The starting design is a nanobody modelled against NleG, a non-LEE-encoded effector from Escherichia coli, and it meets its target with all three CDRs and part of the framework.

Target sequence: MLRNRILSALPGMGGRNSLQEKISECAFTVDIEKLQCPITLEQPEKGIFVKNSDGSDVCTLFDAAAFSRLTGEDLPHPLTREPITSSMIVSQEQCIYDQAKGNFVIK

Starting nanobody: QVQLQESGGGLVEAGGSLRLSCLGSGLTGPLNAMGWFRQAPGKEREFVASIDRDGKLTNYADSVKGRFTISRDNAKNTVYLQMSSLKPEDTAVYYCAGRRGYGANVWGQGTQVTVSS

Here is the predicted structure of the unmutated complex.
Amino acid sequence: MLRNRILSALPGMGGRNSLQEKISECAFTVDIEKLQCPITLEQPEKGIFVKNSDGSDVCTLFDAAAFSRLTGEDLPHPLTREPITSSMIVSQEQCIYDQAKGNFVIK
Amino acid sequence: QVQLQESGGGLVEAGGSLRLSCLGSGLTGPLNAMGWFRQAPGKEREFVASIDRDGKLTNYADSVKGRFTISRDNAKNTVYLQMSSLKPEDTAVYYCAGRRGYGANVWGQGTQVTVSS
Repeated sequence: MLRNRILSALPGMGGRNSLQEKISECAFTVDIEKLQCPITLEQPEKGIFVKNSDGSDVCTLFDAAAFSRLTGEDLPHPLTREPITSSMIVSQEQCIYDQAKGNFVIK
Repeated sequence: QVQLQESGGGLVEAGGSLRLSCLGSGLTGPLNAMGWFRQAPGKEREFVASIDRDGKLTNYADSVKGRFTISRDNAKNTVYLQMSSLKPEDTAVYYCAGRRGYGANVWGQGTQVTVSS
């Protein structure tokens, strides 16, 4: 009985960790050539798709470790300069390449 | 049209130092991330260092950590690579790269760095 109350009484411990948890959930092994991360300027081995803004359906591929560092430093989205929210982090399955836009988009 | 031009390469003794510069032209504002890559003869191009638009987030290859420092001056549209404690293994053509936005990287033509033993 007391265990449940104690564990639930630790507010704020998950705040900054919610972005890190979402990054971990959505990171994937990249097998698509010629996609460079805007942070590292390299094709990532482990990648993550991030929406360009909270209301955008255009996604950018980032190196997962570099993106994790960026969010840990509380820095804005590198291309749009907007605050990063967990809803901007999406799974690989949610994205598809749109040849007309030359970009990834939400399905 | 954006162009990147490297300078500052040359011959240096092992243990020495060298500073590379990369000047961007044809810009309407600062590039997003900028960085340095290198290619030794017979090897593939490898990442050296990158720096974000504001100069707050830097990344380095393990082989150069603690010896190389990347910096940028957005007023001059220039990125620098300060190289210290140089080793013969650092001998390569060094390429500047920049990211304008969503598109592909922009590349310079490279500058030769040769470290004698």

The target's Leu41 sits among binder residues Ala33, Phe37, Arg99 and Asn105, and its neighbour Glu42 rests against the framework. CDR2 runs from target Ile39 and Thr40 to the helix bearing Arg69 and Leu70, and also reaches Leu75 and Arg81 in the loop beyond. All structures here are computed, and each effect reflects a model's assessment of the interface, not a measurement.

We begin with G35K/Y102L. Binder Gly35 in CDR1 only grazes target Leu41, and Tyr102 in CDR3 brushes target Thr60, Leu79 and Asn103. The pair is predicted to be strongly deleterious. No reliable pose emerges, and this step cannot separate the two substitutions.

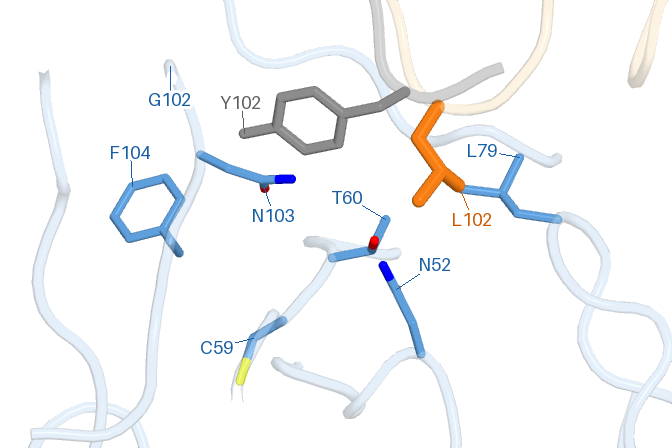
Y102L laid onto the earlier pose, with the old side chain gray, the new one orange, and target residues including Thr60, Leu79 and Asn103 blue. Dashes in these pictures mark polar contacts in a single prediction; only those that persist from model to model count as bonds in the text.

Next, D54N removes the charge from binder Asp54, which forms a salt bridge with target Arg81. This is predicted to be strongly deleterious, and the nanobody can no longer be placed with confidence. The starting interface probably depends on that bridge, especially with the binder's own Arg53 close enough to repel Arg81.

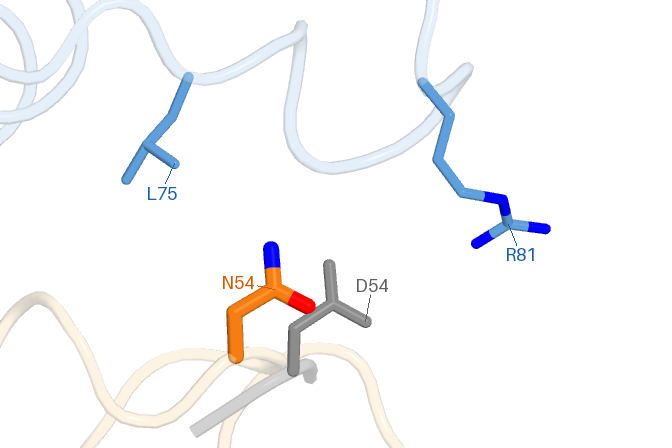
D54N beside target Leu75 and Arg81.

R99I/Y102F alters CDR3, where Arg99 hydrogen-bonds to the backbone of target Gln36 and lies against Pro38 and Leu41, while binder Tyr102 makes only glancing contacts. The prediction is strongly deleterious, with no dependable pose. Losing the well-engaged arginine is the likelier cause, though it is not tested alone.

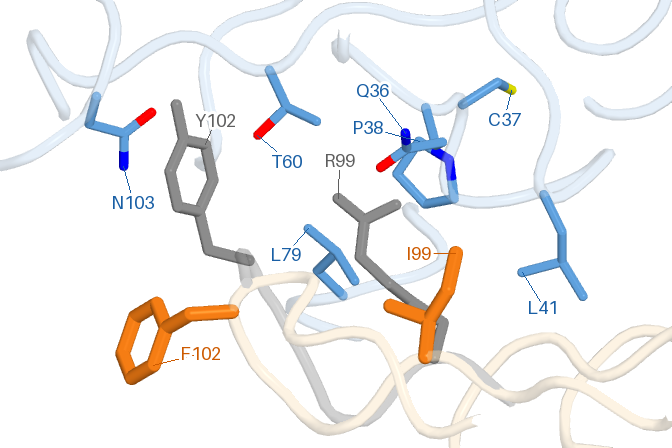
R99I/Y102F laid onto the earlier pose, near target Gln36, Pro38, Leu41 and Leu79.

S50H/L57S changes CDR2. Ser50 hydrogen-bonds to the backbone of target Ile39 and touches Thr40, and binder Leu57 leans on target Arg69 and Leu70. Together the substitutions are predicted to be highly deleterious, leaving the pose uncertain. Histidine may be too bulky so near the target backbone, and serine may be too small and polar to cover the helix.

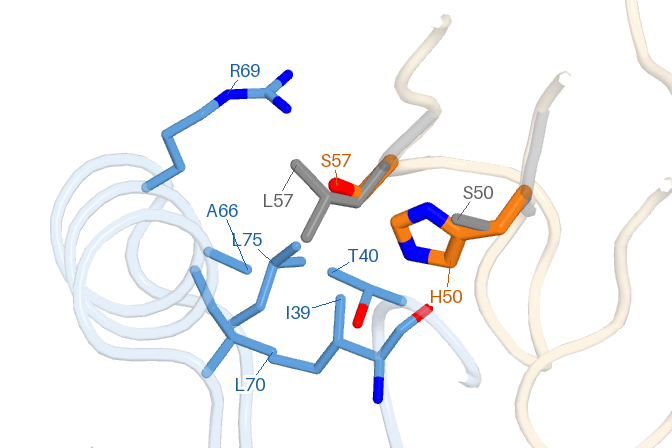
S50H/L57S laid onto the earlier pose, near target Ile39, Thr40, Arg69 and Leu70.

G35K now comes alone, replacing the binder glycine beside target Leu41. It is predicted to be strongly deleterious, so the starting design remains the running best. Again no convincing complex forms, suggesting that there is no room for a long, charged side chain. This substitution could account for the first step by itself.

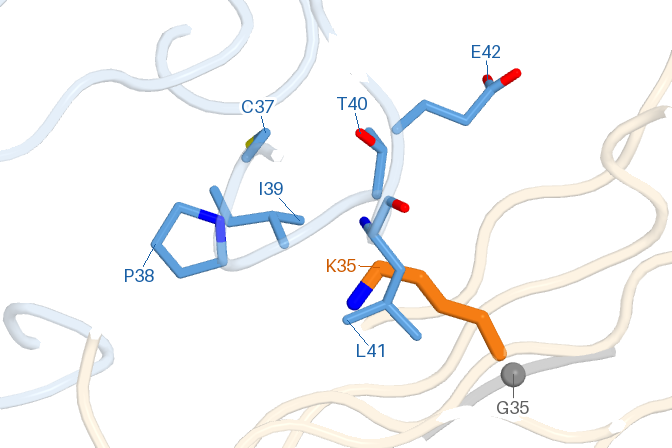
G35K laid onto the earlier pose, beside the target segment from Cys37 to Glu42.

D52Y/Y102F replaces binder Asp52, which has no stable partner on the target, and takes the hydroxyl off the loosely engaged Tyr102. This step is predicted to be strongly beneficial and becomes the running best. Tyr52 nestles among target Ile39, Leu70, Leu75 and Pro78, while Phe102 meets target Asn52 and Leu79. An aromatic ring plausibly suits that hydrophobic patch much better than a carboxylate. Elsewhere, binder Asn32 gains a hydrogen bond to the backbone of target Pro78, and Ser50 shifts its bond to the backbone of target Thr40. Binder Asp54 gives up its salt bridge to rest on target Leu75.

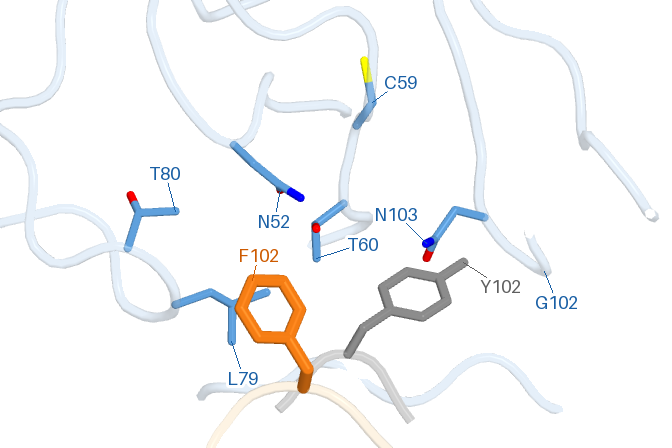
Y102F with target Asn52, Leu79 and Thr80.

On that background, T58N replaces a binder threonine whose backbone hydrogen-bonds to target Arg69. The predicted effect is deleterious. That bond survives, but binder Ser50 loses its bond to target Thr40, so the threonine may help hold CDR2 in shape.

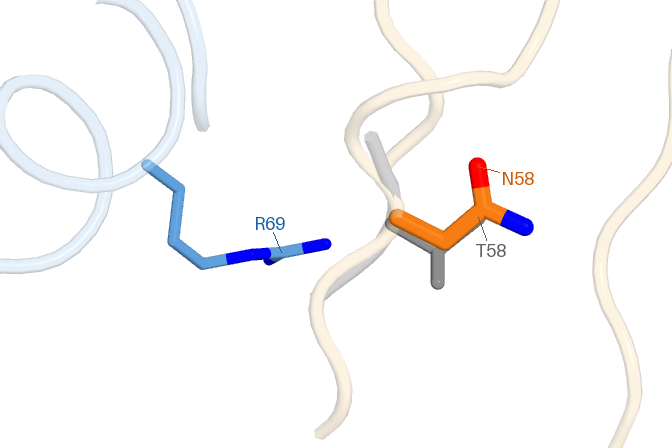
T58N beside target Arg69.

R53E/D54N changes adjacent binder residues: Arg53 lies against the like-charged target Arg81, and Asp54 against target Leu75. The pair is predicted to be beneficial and is carried forward. Glu53 forms a salt bridge with Arg81, while Asn54 just skims target Glu73 and Leu75. Turning repulsion into attraction is the likely gain. D54N, costly earlier, is presumably tolerated because position 54 no longer supplies the bridge.

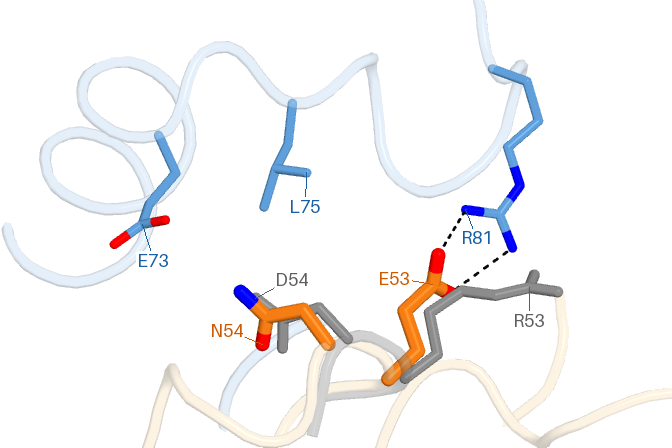
R53E/D54N with target Glu73, Leu75 and Arg81.

In G35W/F102I, the binder residues replaced are the glycine next to target Leu41 and the phenylalanine on target Asn52 and Leu79. The combination is predicted to be strongly deleterious and yields no trustworthy pose. Given the result with lysine, crowding at position 35 is the natural suspect, although the isoleucine may contribute.

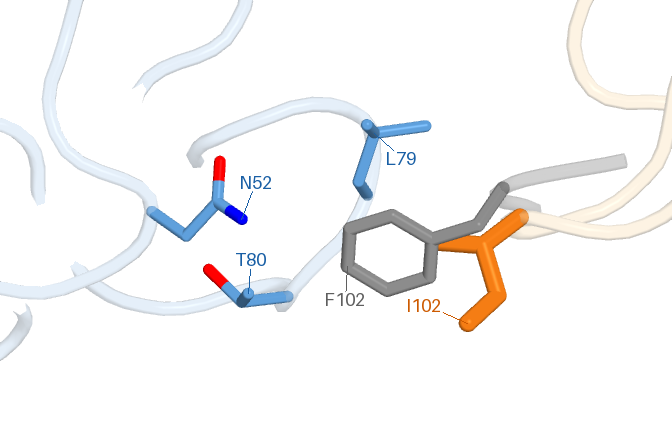
F102I laid onto the earlier pose, near target Asn52, Leu79 and Thr80.

T58I revisits the binder threonine that holds target Arg69 through its backbone. It is predicted to be deleterious. The contacts are unchanged and do not explain why, but neither a polar amide nor a branched hydrocarbon has matched threonine here.

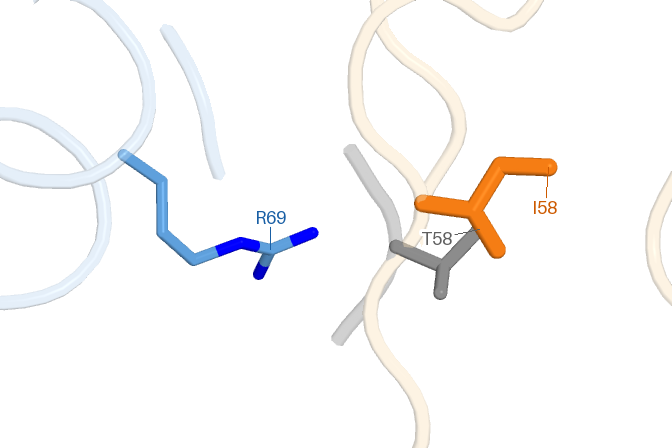
T58I beside target Arg69.

Y52D/T58I combines that substitution with removal of the binder tyrosine lying on target Ile39, Leu70 and Pro78. Here the prediction is strongly deleterious. Ile58 keeps the backbone bond, but Asp52 merely brushes target Leu75. Since T58I alone costs less, the extra loss probably comes from uncovering the hydrophobic patch.

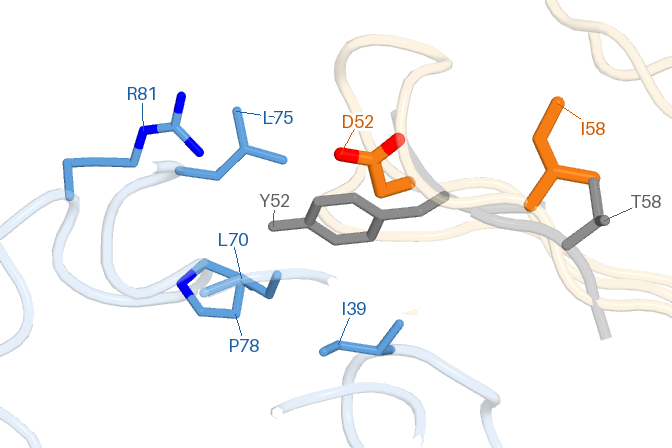
Y52D/T58I with target Ile39, Leu70, Leu75 and Pro78.

Y52R puts arginine in place of the same patch-covering tyrosine. This is predicted to be highly deleterious, with no well-defined pose. Length is apparently not enough, and the patch seems to suit neither a positive nor a negative charge.

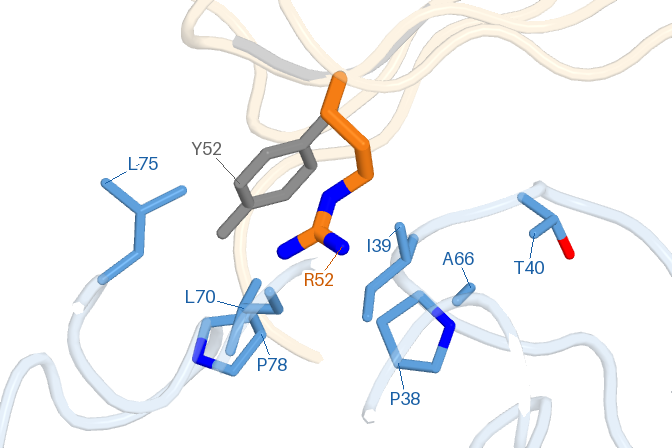
Y52R laid onto the earlier pose, among target Ile39, Leu70, Leu75 and Pro78.

N54D/L57A acts near the helix, where binder Asn54 lightly touches target Glu73 and Leu75, and binder Leu57 covers target Arg69 and Leu70. The step is predicted to be deleterious. Asp54 gains a salt bridge with Arg69 but sits near the negative Glu73, and Ala57 hardly reaches Arg69. Repulsion and lost packing may together outweigh the new bridge.

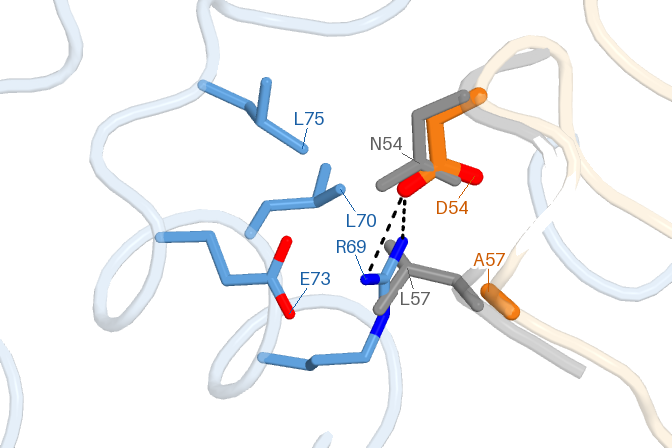
N54D/L57A with target Arg69, Leu70, Glu73 and Leu75.

N32Q/G35N alters CDR1, where Asn32 bonds to the backbone of target Pro78 and Gly35 borders target Leu41. The predicted outcome is strongly deleterious. Gln32 preserves its bond, and Asn35 touches Leu41 and bonds to the backbone of target Thr40. However, binder Ser50 loses Thr40 and binder Phe37 loses Leu41, so a side chain at 35 seems to make its contacts by displacing its neighbours.

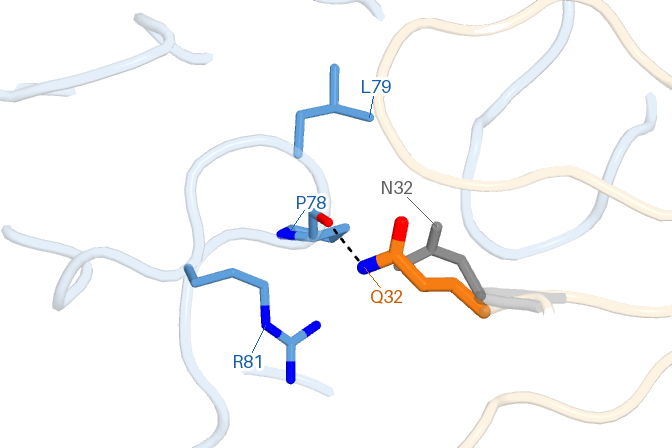
N32Q with target Pro78, Leu79 and Arg81.

N105I replaces a CDR3 asparagine that hydrogen-bonds to the backbone of target Leu41. It is predicted to be beneficial and joins the running best. Ile105 lies against target Gln36 and Leu41, while binder Tyr52 and Phe102 add contact with target Leu75 and Thr80, respectively. Better nonpolar packing apparently repays the loss of both the asparagine's bond and the one from binder Arg99 to Gln36.

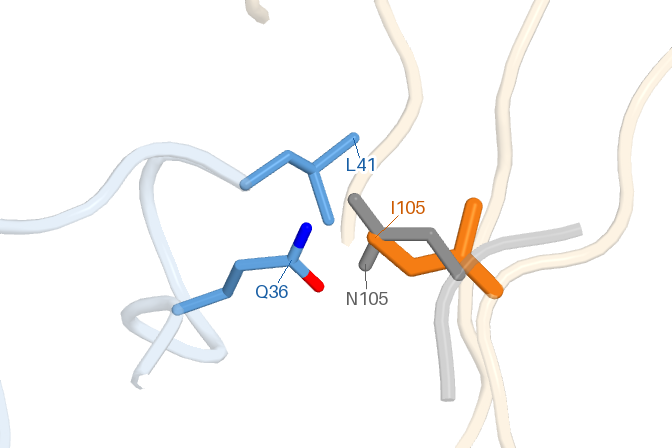
N105I beside target Gln36 and Leu41.

Y52L/G101S changes the binder tyrosine spanning target Ile39, Leu70, Leu75 and Pro78, along with a CDR3 glycine grazing target Pro78 and Leu79. The pair is predicted to be strongly deleterious. Ser101 gains a hydrogen bond to the Leu79 backbone, but Leu52 reaches only Ile39. Leucine is probably too short to span the patch, though a cost from the serine cannot be excluded.

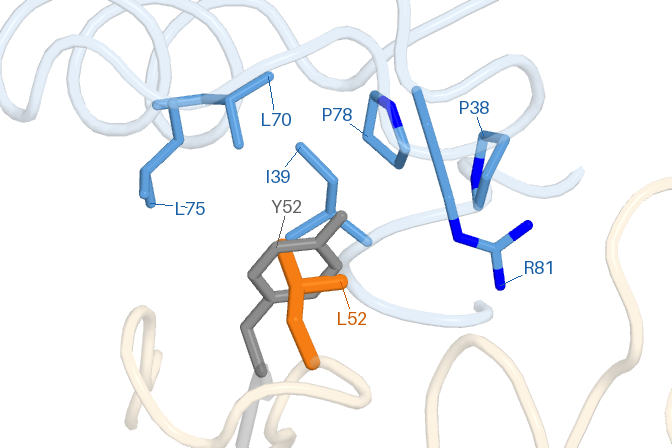
Y52L with target Ile39, Leu70, Leu75 and Pro78.

F102R exchanges the binder ring resting on target Asn52, Leu79 and Thr80 for arginine. It is predicted to be neutral, and the running best keeps phenylalanine. Arg102 retains contact only with Leu79, which suggests that the ring is dispensable and that D52Y supplied most of the earlier joint gain.

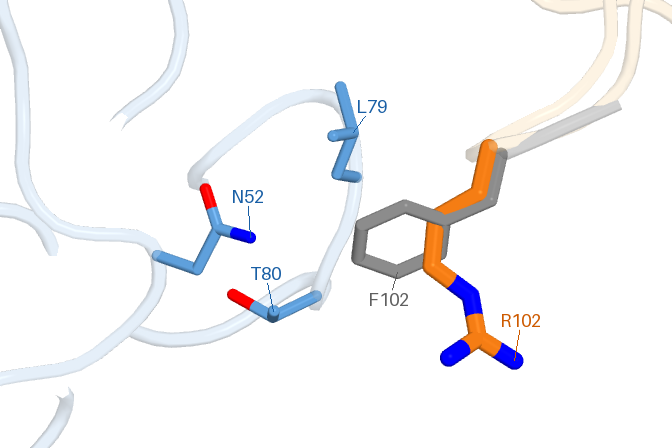
F102R with target Asn52, Leu79 and Thr80.

The best design overall carries D52Y/R53E/D54N/Y102F/N105I. Together these are predicted to be strongly beneficial relative to the start, and the interface is modelled with confidence.

Final nanobody: QVQLQESGGGLVEAGGSLRLSCLGSGLTGPLNAMGWFRQAPGKEREFVASIYENGKLTNYADSVKGRFTISRDNAKNTVYLQMSSLKPEDTAVYYCAGRRGFGAIVWGQGTQVTVSS

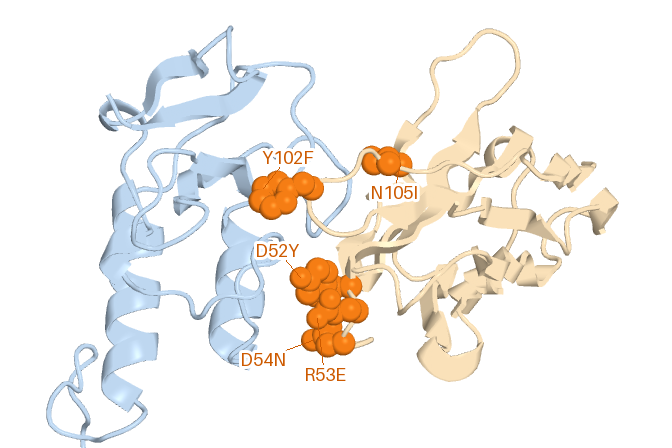
The whole final complex, with the target pale blue, the binder pale orange and the side chains that differ from the start as orange spheres.

Against this target, the predictions favor above all a large aromatic side chain at binder position 52, where tyrosine spans target Ile39, Leu70, Leu75 and Pro78. They also favor an acidic residue facing target Arg81, here Glu53 beside a neutral Asn54, and a hydrophobic Ile105 against target Gln36 and Leu41. The preferred binder keeps Ala33, Phe37 and Arg99 around that leucine, a small Ser50 at the target backbone, and Leu57 and Thr58 along the helix, although of these only Thr58 is tested alone. Binder position 102 appears more forgiving. The changes to avoid, as modelled, are adding a side chain at Gly35, placing a charged or shorter residue at 52, and gaining a polar contact at the expense of existing packing.